Minibinder design against DOPA 4,5-dioxygenase

The target is DOPA 4,5-dioxygenase from Dipodascaceae.

Target sequence: MKDNKPGPNFNANFISYDIHTYYNQNYEGSRQEAKALYDKLVEDFSDEIAKGELNVYDLVDEPAGIHPIGMWEIDFKSPELFSRLVPWYQWNHGNLSVLVHPFSSKGARADHTNHALWIGDRVNLIKDKL

Starting binder sequence: RLTERQRRFERLVREIIPIARRYFPGYPEDQLRELAEKAIRRGRMPDFRSPEEFEAWREELLRDAEEFFAELAQ

The two are predicted to dock like this:
């Protein structure tokens, strides 16, 4: 009996994808929008989260590392999930900026710049820390 | 000047990077740091009531981080 596995691993020098959603933690409307999107993602992908195919991390209500404002993130290894998540964010991101980037051996700077995809406005990351 | 929480976070990063390097030896330091930070976020660092509570949580975190990296590297 064959399991219905996630699609094949990406054919490239990376092992997973991260998606970051940015919001302004100093404005309640922005924070509420971020939480609503977070809750919608958790609902819409609950099976994948339960199976461990999609990891979802808590909202970070302050700058941290390279992230200059509040953000939350997900990660996953499946090209199948990539093909579903990117359109999901394109239709649902509202006013929030979203960064899609790989986790590759080329390094964090390359992954957050040359390999990055932005949905909505770009956020200026703190690249000095890369 | 760093808070105690920030100092503990940076200590954990320094301790996790060598673990990540074992599983991703070809990865640059900036990416190993990103992996270390992710491991800490995954562990959901609490507000510690005592140094003893921190040390116990830290030991569990380091084991969990190694497991996480081993699975990720497969």
């Amino acid at each position: 009996m064959k399991d219905n596995k996630p699609g094949p691993n990406f054919n490239a020098n990376f092992i997973s994808y991260d998606i970051h959603t940015y919001y302004n933690q100093n404005y309640e409307g922005s924070r509420q929008e971020a939480k609503a999107l977070y809750d919608k993602l958790v609902e819409d992908f609950s099976d994948e989260i339960a199976k461990g195919e999609l990891n979802v991390y808590d909202l970070v209500d302050e700058p941290a590392g390279i992230h200059p404002i509040g953000m939350w993130e997900i990660d996953f290894k499946s090209p199948e999930l990539f093909s579903r998540l990117v359109p999901w964010y394109q239709w649902n991101h509202g006013n929030l900026s979203v960064l899609v980037h790989p986790f590759s051996s080329k390094g964090a700077r390359a992954d957050h710049t040359n390999h990055a995809l932005w949905i909505g406005d770009r956020v200026n990351l703190i690249k000095d820390k890369l | 000047r760093l808070t105690e929480r920030q100092r503990r976070f940076e200590r954990l990063v320094r301790e996790i990077i060598p673990i990540a390097r074992r599983y991703f030896p070809g990865y640059p330091e900036d990416q190993l740091r990103e992996l270390a930070e992710k491991a800490i976020r995954r562990g959901r660092m609490p507000d510690f009531r005592s140094p003893e509570e921190f040390e116990a949580w830290r030991e569990e975190l380091l084991r969990d981080a190694e497991e996480f990296f081993a699975e990720l590297a497969q």

All structures and binding outcomes here are computed predictions, not measurements.

The first variant makes the edit Tyr27Leu in a binder loop, where the tyrosine rests against target Ser104 and Ser105. After the edit, the binder is predicted to hold the target about as tightly as the running best, which is still the starting design. Leucine touches target Ile15 and Ser105, perhaps trading one modest contact for another. The edit is not kept.

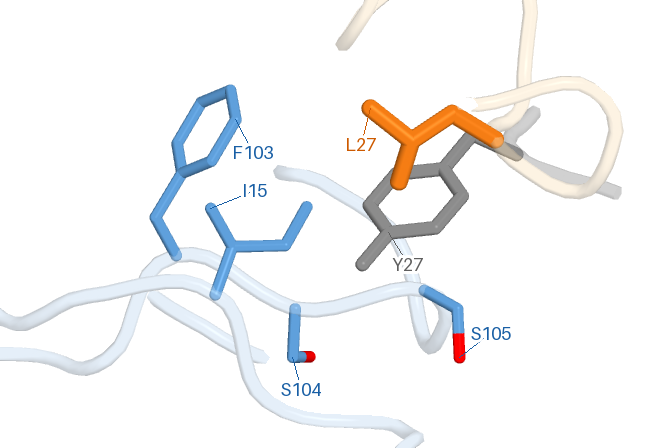
Tyr27Leu beside target Ile15, Phe103, Ser104 and Ser105, with the old side chain gray, the new one orange and the target's residues blue. Each close-up shows one of several predicted models, with close polar atoms joined by dashes; the discussion ignores those that don't recur across predictions.

Arg42Phe replaces an arginine in the binder's second helix that lies against target Tyr57. The short version: likely worse binding. The variant has no reliable modelled pose, so contacts cannot explain the result, and the arginine stays.

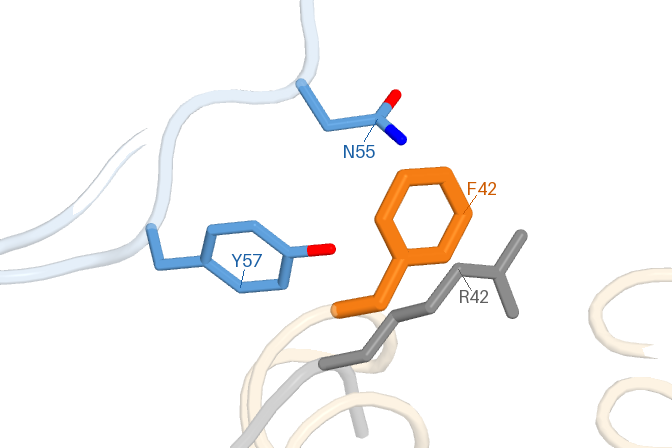
Arg42Phe with target Asn55 and Tyr57.

Gln31Lys alters the same helix, where the glutamine hydrogen-bonds to target Asp111 and the backbone of Ser104 while touching Gly107 and Ala108. The predicted effect on binding is detrimental. No trustworthy pose emerges, but the site may need an amide, which both donates and accepts hydrogen bonds, whereas lysine only donates. Gln31 is retained.

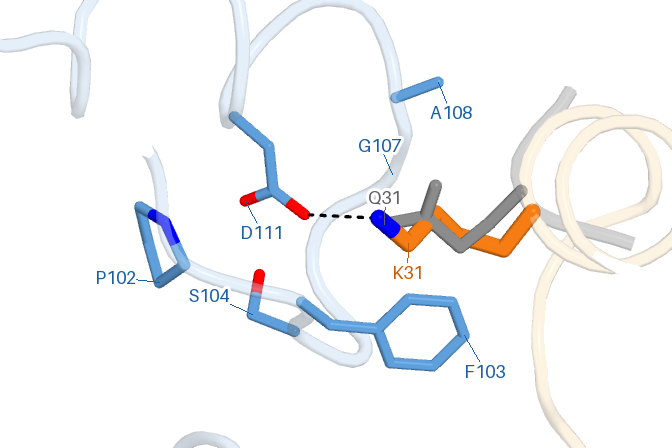
Gln31Lys with target Pro102, Phe103, Ser104, Gly107, Ala108 and Asp111.

Another variant combines Gln31Lys with Leu35Phe and Glu71Lys. Besides the glutamine's hydrogen bonds, this involves Leu35, which meets target Phe103, and Glu71, which grazes target Lys77. The binder is expected to hold on more loosely than the running best. Its placement is uncertain, and since Gln31Lys is unfavorable alone, the other edits cannot be judged. None is kept.

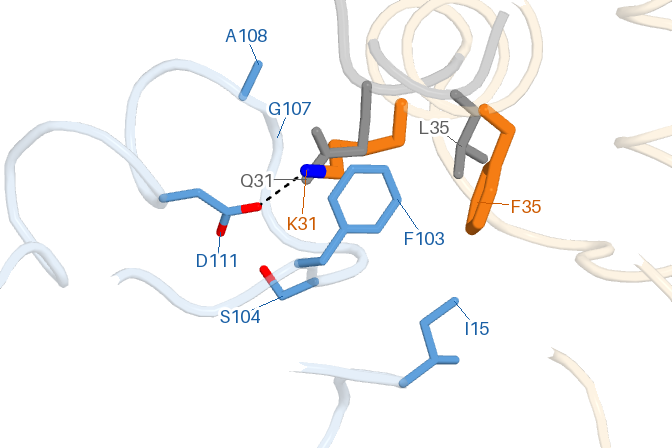
Gln31Lys and Leu35Phe with target Ile15, Phe103, Ser104, Gly107, Ala108 and Asp111.

Phe68Arg changes a residue in the binder's third helix that only brushes target Tyr57. In short, binding is likely better. Arg68 forms a salt bridge with target Asp75, and binder Tyr27 gains hydrogen bonds to the target backbone from Asn13 to Ile15. The probable reason is that a long cationic side chain reaches an acidic group that the ring could not use. This variant becomes the running best.

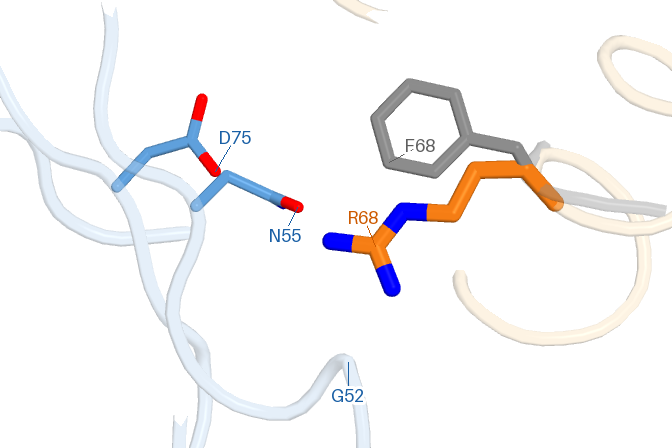
Phe68Arg with target Gly52, Asn55 and Asp75, the old binder laid onto the new pose.

Glu55Arg reverses a charge in the third helix, at a position with no lasting target contact. Its computed effect on binding is neutral. The arginine finds no partner either. Binder Tyr27 loses its hydrogen bonds to the target backbone, which suggests that they contribute little. The running best is unchanged.

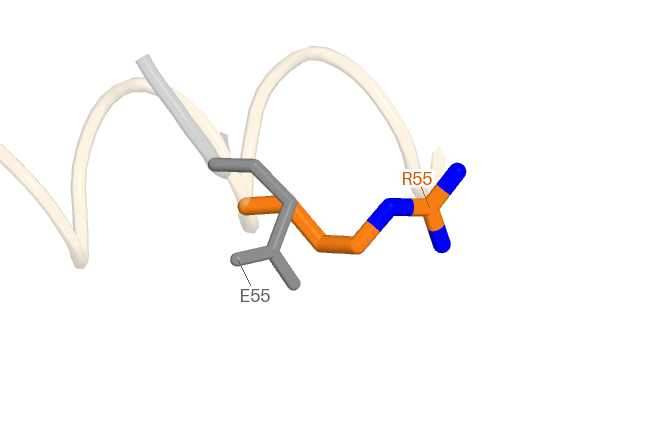
Glu55Arg, with no target residue close enough to be drawn.

Arg68Met replaces the arginine that pairs with target Asp75. After this edit, the binder is predicted to grip far more loosely than the running best. Methionine makes only a glancing contact with target Tyr57, much as phenylalanine did. Length and flexibility seem insufficient here without the positive charge, so Arg68 stays.

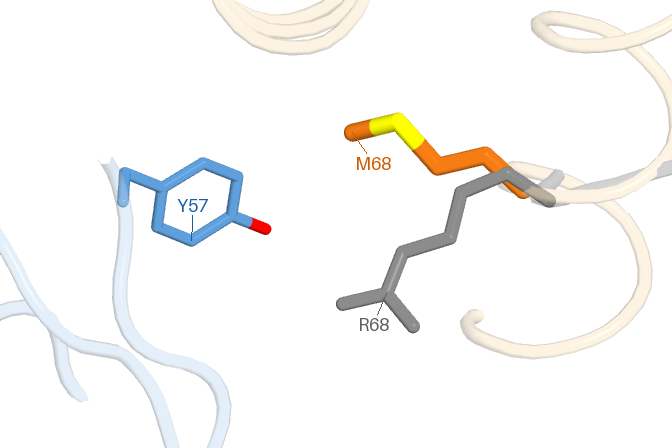
Arg68Met with target Tyr57, the old binder laid onto the new pose.

Gln31Arg, Arg41Val and Arg68His come together. Gln31 holds its hydrogen bonds and now also touches target Phe103; Arg41, in the second helix, lies on target Tyr57 and pairs with Glu73; Arg68 pairs with target Asp75. The short version: likely much worse binding. There is no dependable pose. Disturbing several polar contacts at once is a plausible cause, but no single edit can be blamed, and all are dropped.

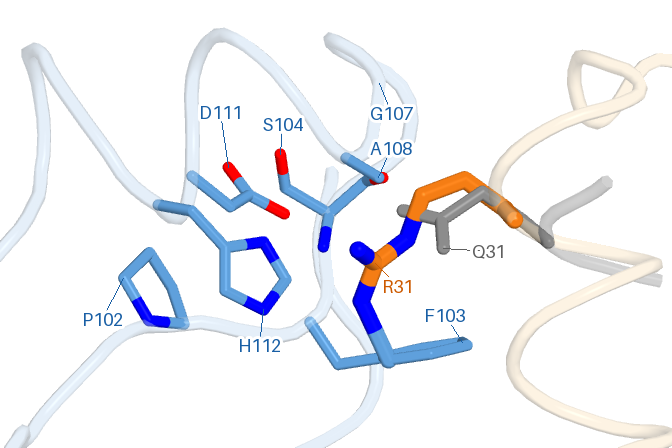
Gln31Arg with target Pro102, Phe103, Ser104, Gly107, Ala108, Asp111 and His112.

The next variant carries Phe24Leu, Asp30Ser and Arg41Phe. Phe24 reaches from a binder loop to target Ile15, Asp30 skims target Ala108, and Arg41 engages target Tyr57 and Glu73. The combined effect on predicted binding is detrimental. The binder shifts: Phe41 settles among target Val60, Ala64, His67 and Met71, Ser30 hydrogen-bonds to the backbone of target Ala108, and Leu24 loses steady contact. The new packing apparently does not repay what is lost, though the edits cannot be separated. They are set aside.

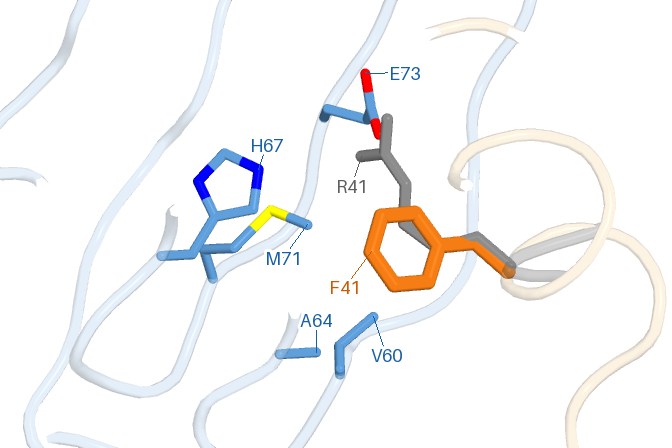
Arg41Phe with target Val60, Ala64, His67, Met71 and Glu73, the old binder laid onto the new pose.

Gln31Met puts a nonpolar side chain of similar size in place of the amide bonded to target Ser104 and Asp111. The modelled binder holds on more loosely than the running best. Methionine still fits against target Phe103, Ser104 and Gly107 but makes neither hydrogen bond, suggesting that filling the space is not enough. The glutamine remains.

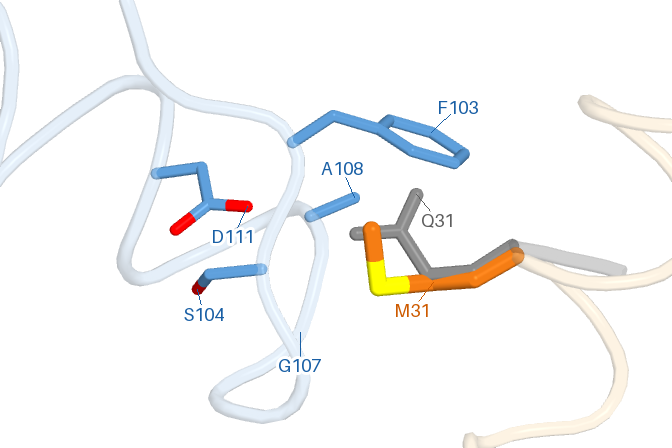
Gln31Met with target Phe103, Ser104, Gly107, Ala108 and Asp111.

Phe24Val, Pro28Tyr and Gln31Ile are applied together. They replace the ring on target Ile15, a loop proline that lightly touches target Ser105 and Gly107, and the hydrogen-bonding glutamine. In brief, binding is likely far worse. No convincing pose results. Losing the amide would fit the earlier variants at position 31, but the loop edits may also contribute. None is carried forward.

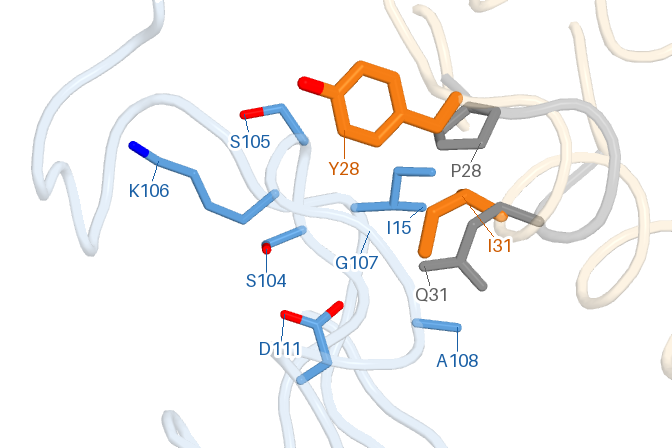
Gln31Ile and Pro28Tyr with target Ile15, Ser104, Ser105, Lys106, Gly107, Ala108 and Asp111.

A further variant joins Tyr27Phe, Glu34Met and Glu55Arg. Tyr27 hydrogen-bonds to the target backbone from Asn13 to Ile15 and lies against Ile15 and Phe103 through Ser105. Glu34, in the second helix, touches target Phe103 close to the like-charged Glu73, while Glu55 has no stable partner. The predicted effect on binding is favorable.

Phe27 keeps the packing without the hydrogen bonds, Met34 contacts target Phe103 and Ala108, and Arg55 remains unengaged. Binder Lys38 gains a salt bridge to target Glu73, and binder Arg44 a hydrogen bond to the backbone of target Val56. Relieved charge repulsion and a more nonpolar patch around target Phe103 could explain the gain. Glu55Arg was neutral alone, but the other two edits are not isolated. All three enter the running best.

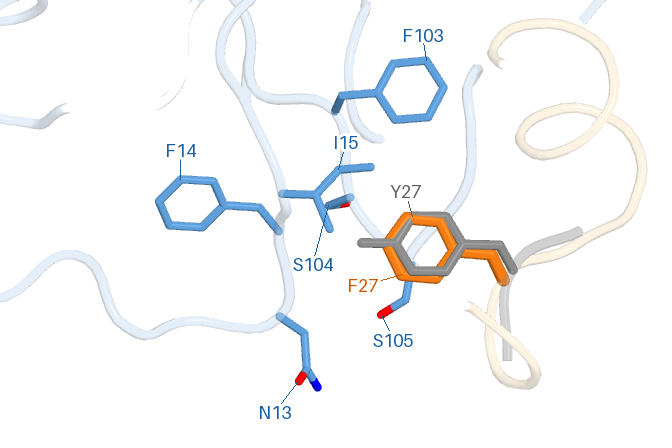
Tyr27Phe with target Asn13, Phe14, Ile15, Phe103, Ser104 and Ser105.

Phe69Tyr adds a hydroxyl to a third-helix residue that does not consistently touch the target. The binder is expected to hold on about as tightly as the running best. The tyrosine also stays out of the interface, presumably leaving it unaffected, and is not adopted.

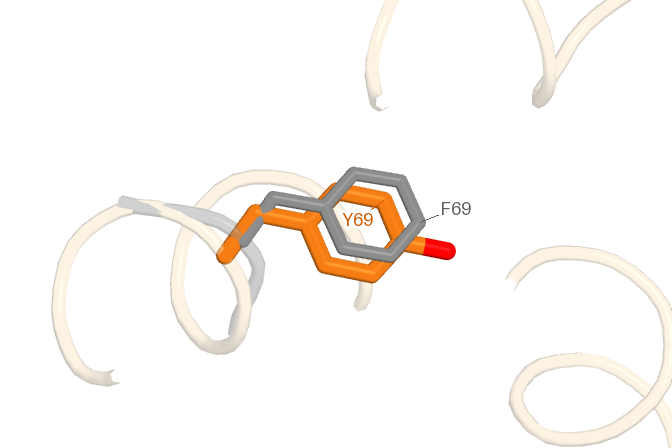
Phe69Tyr, with no target residue near enough to show.

Arg8Gln removes a charge from the binder's first helix, at a position without steady target contact. The short version: likely no change in binding. Glutamine makes no regular contact either, and binder Arg44 loses its hydrogen bond to target Val56 at no apparent cost. Arg8 stays.

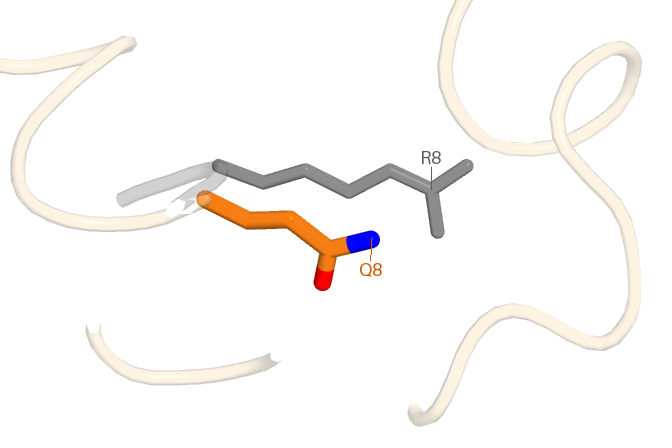
Arg8Gln, with no target residue within drawing range.

Gln74Lys alters the binder's C-terminal residue, whose backbone hydrogen-bonds to target Lys77. The effect on modelled binding is neutral. The bond persists with lysine, as is reasonable for a contact that does not use the binder's side chain. The edit is left out.

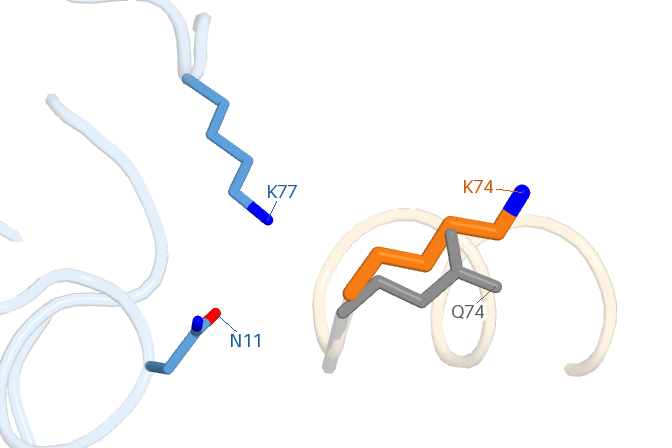
Gln74Lys with target Asn11 and Lys77.

Arg41His replaces the arginine that rests on target Tyr57 and pairs with Glu73. After the edit, the predicted hold is looser than that of the running best. Histidine keeps the Tyr57 contact but not the salt bridge, and neighboring binder Arg42 loses its contact with target Asn55 and its hydrogen bond to Tyr57. A short, mostly uncharged ring may suit this acidic area poorly. It is not kept.

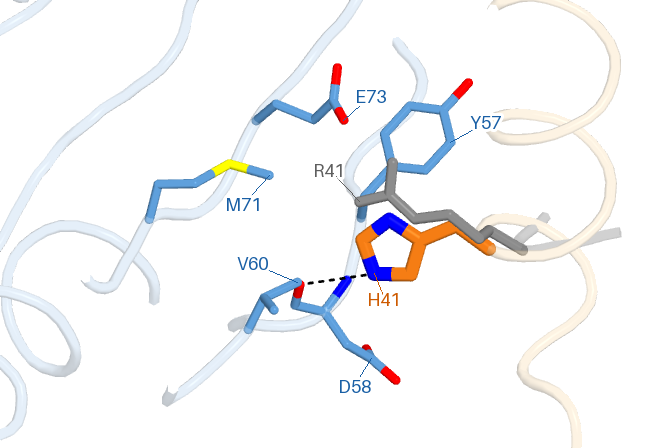
Arg41His with target Tyr57, Asp58, Val60, Met71 and Glu73.

Arg41Lys edits the same arginine, with its contacts to target Tyr57 and Glu73. Put briefly, binding is likely better. Lysine keeps the Tyr57 contact, and binder Lys38 now also touches target Phe103. The salt bridge from position 41 disappears here too, so its loss alone cannot explain the histidine result. A slimmer, flexible cation may fit better while still complementing nearby acids, though the contacts do not settle this. The variant becomes the running best.

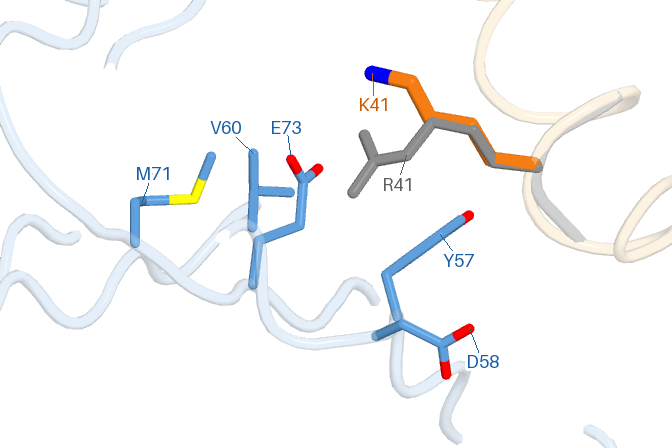
Arg41Lys with target Tyr57, Asp58, Val60, Met71 and Glu73.

Phe27His changes the loop ring nestled against target Asn13, Ile15, Phe103, Ser104 and Ser105. The computed effect on binding is strongly detrimental. Histidine touches target Phe14, Ile15, Ser104 and Ser105 but no longer Asn13 or Phe103. Since leucine could stand in for tyrosine earlier, the likely problem is a small polar ring in a site that prefers hydrophobic bulk. Phe27 stays.

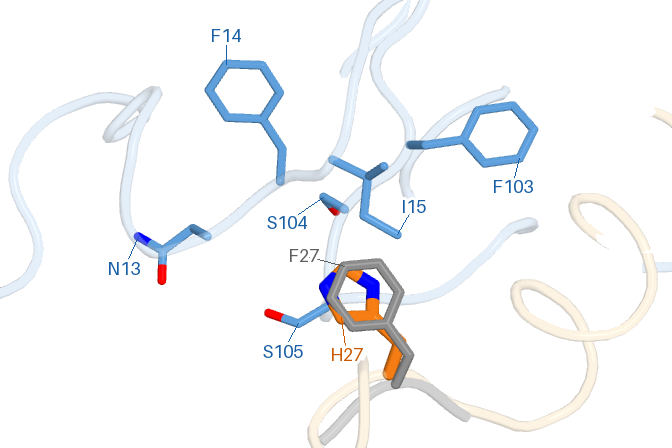
Phe27His with target Asn13, Phe14, Ile15, Phe103, Ser104 and Ser105.

Pro28Gly removes the loop proline that sits against target Ser105. The binder is predicted to hold on about as tightly as the running best. Glycine makes no lasting contact, and binder Gln31 loses its hydrogen bond to target Asp111, so neither interaction appears essential by itself. The edit is not taken up.

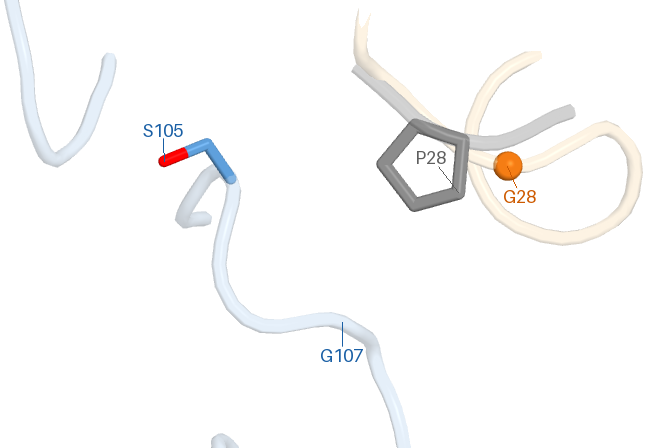
Pro28Gly with target Ser105 and Gly107.

The overall best design carries Tyr27Phe, Glu34Met, Arg41Lys, Glu55Arg and Phe68Arg. It is predicted to bind far better than the starting design, and its interface is modelled with confidence.

Final binder sequence: RLTERQRRFERLVREIIPIARRYFPGFPEDQLRMLAEKAIKRGRMPDFRSPEEFRAWREELLRDAEERFAELAQ

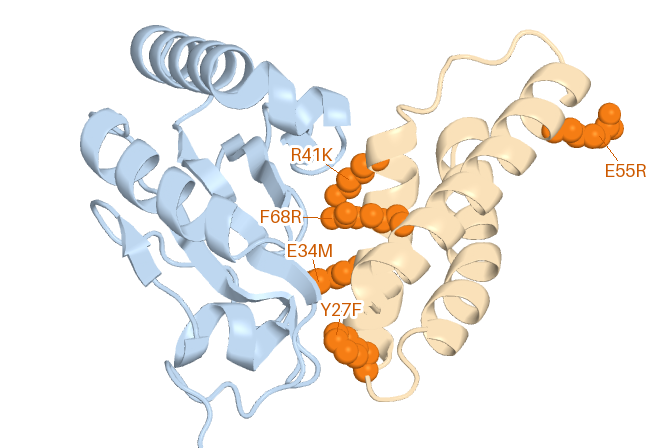
The whole final complex, with the target pale blue, the binder pale orange and the side chains that differ from the start as orange spheres.

Against this target, the predictions favor positive charge facing the acidic strands. Binder Arg68 pairs with target Asp75 and has the clearest support. Lysine is preferred at binder position 41 beside target Tyr57, and arginine over phenylalanine at 42. Binder Lys38, which bridges target Asp18, Glu73 and Asp75, and Arg44, which pairs with target Asp58, fit the pattern but were never edited.

Around target Ile15 and Phe103, the predictions favor hydrophobic side chains: Phe27 especially, accompanied by Phe24, Met34, Leu35 and Leu72, whose individual contributions are not isolated. Binder position 31 prefers glutamine, whose amide reaches the backbone of target Ser104 and the side chain of Asp111. The tested edits at binder positions 8, 28, 55, 69 and 74 make little predicted difference. The predictions argue against an uncharged residue at 68, histidine at 27 or 41, replacing Gln31 and, more tentatively, an acidic side chain at 34 near target Glu73.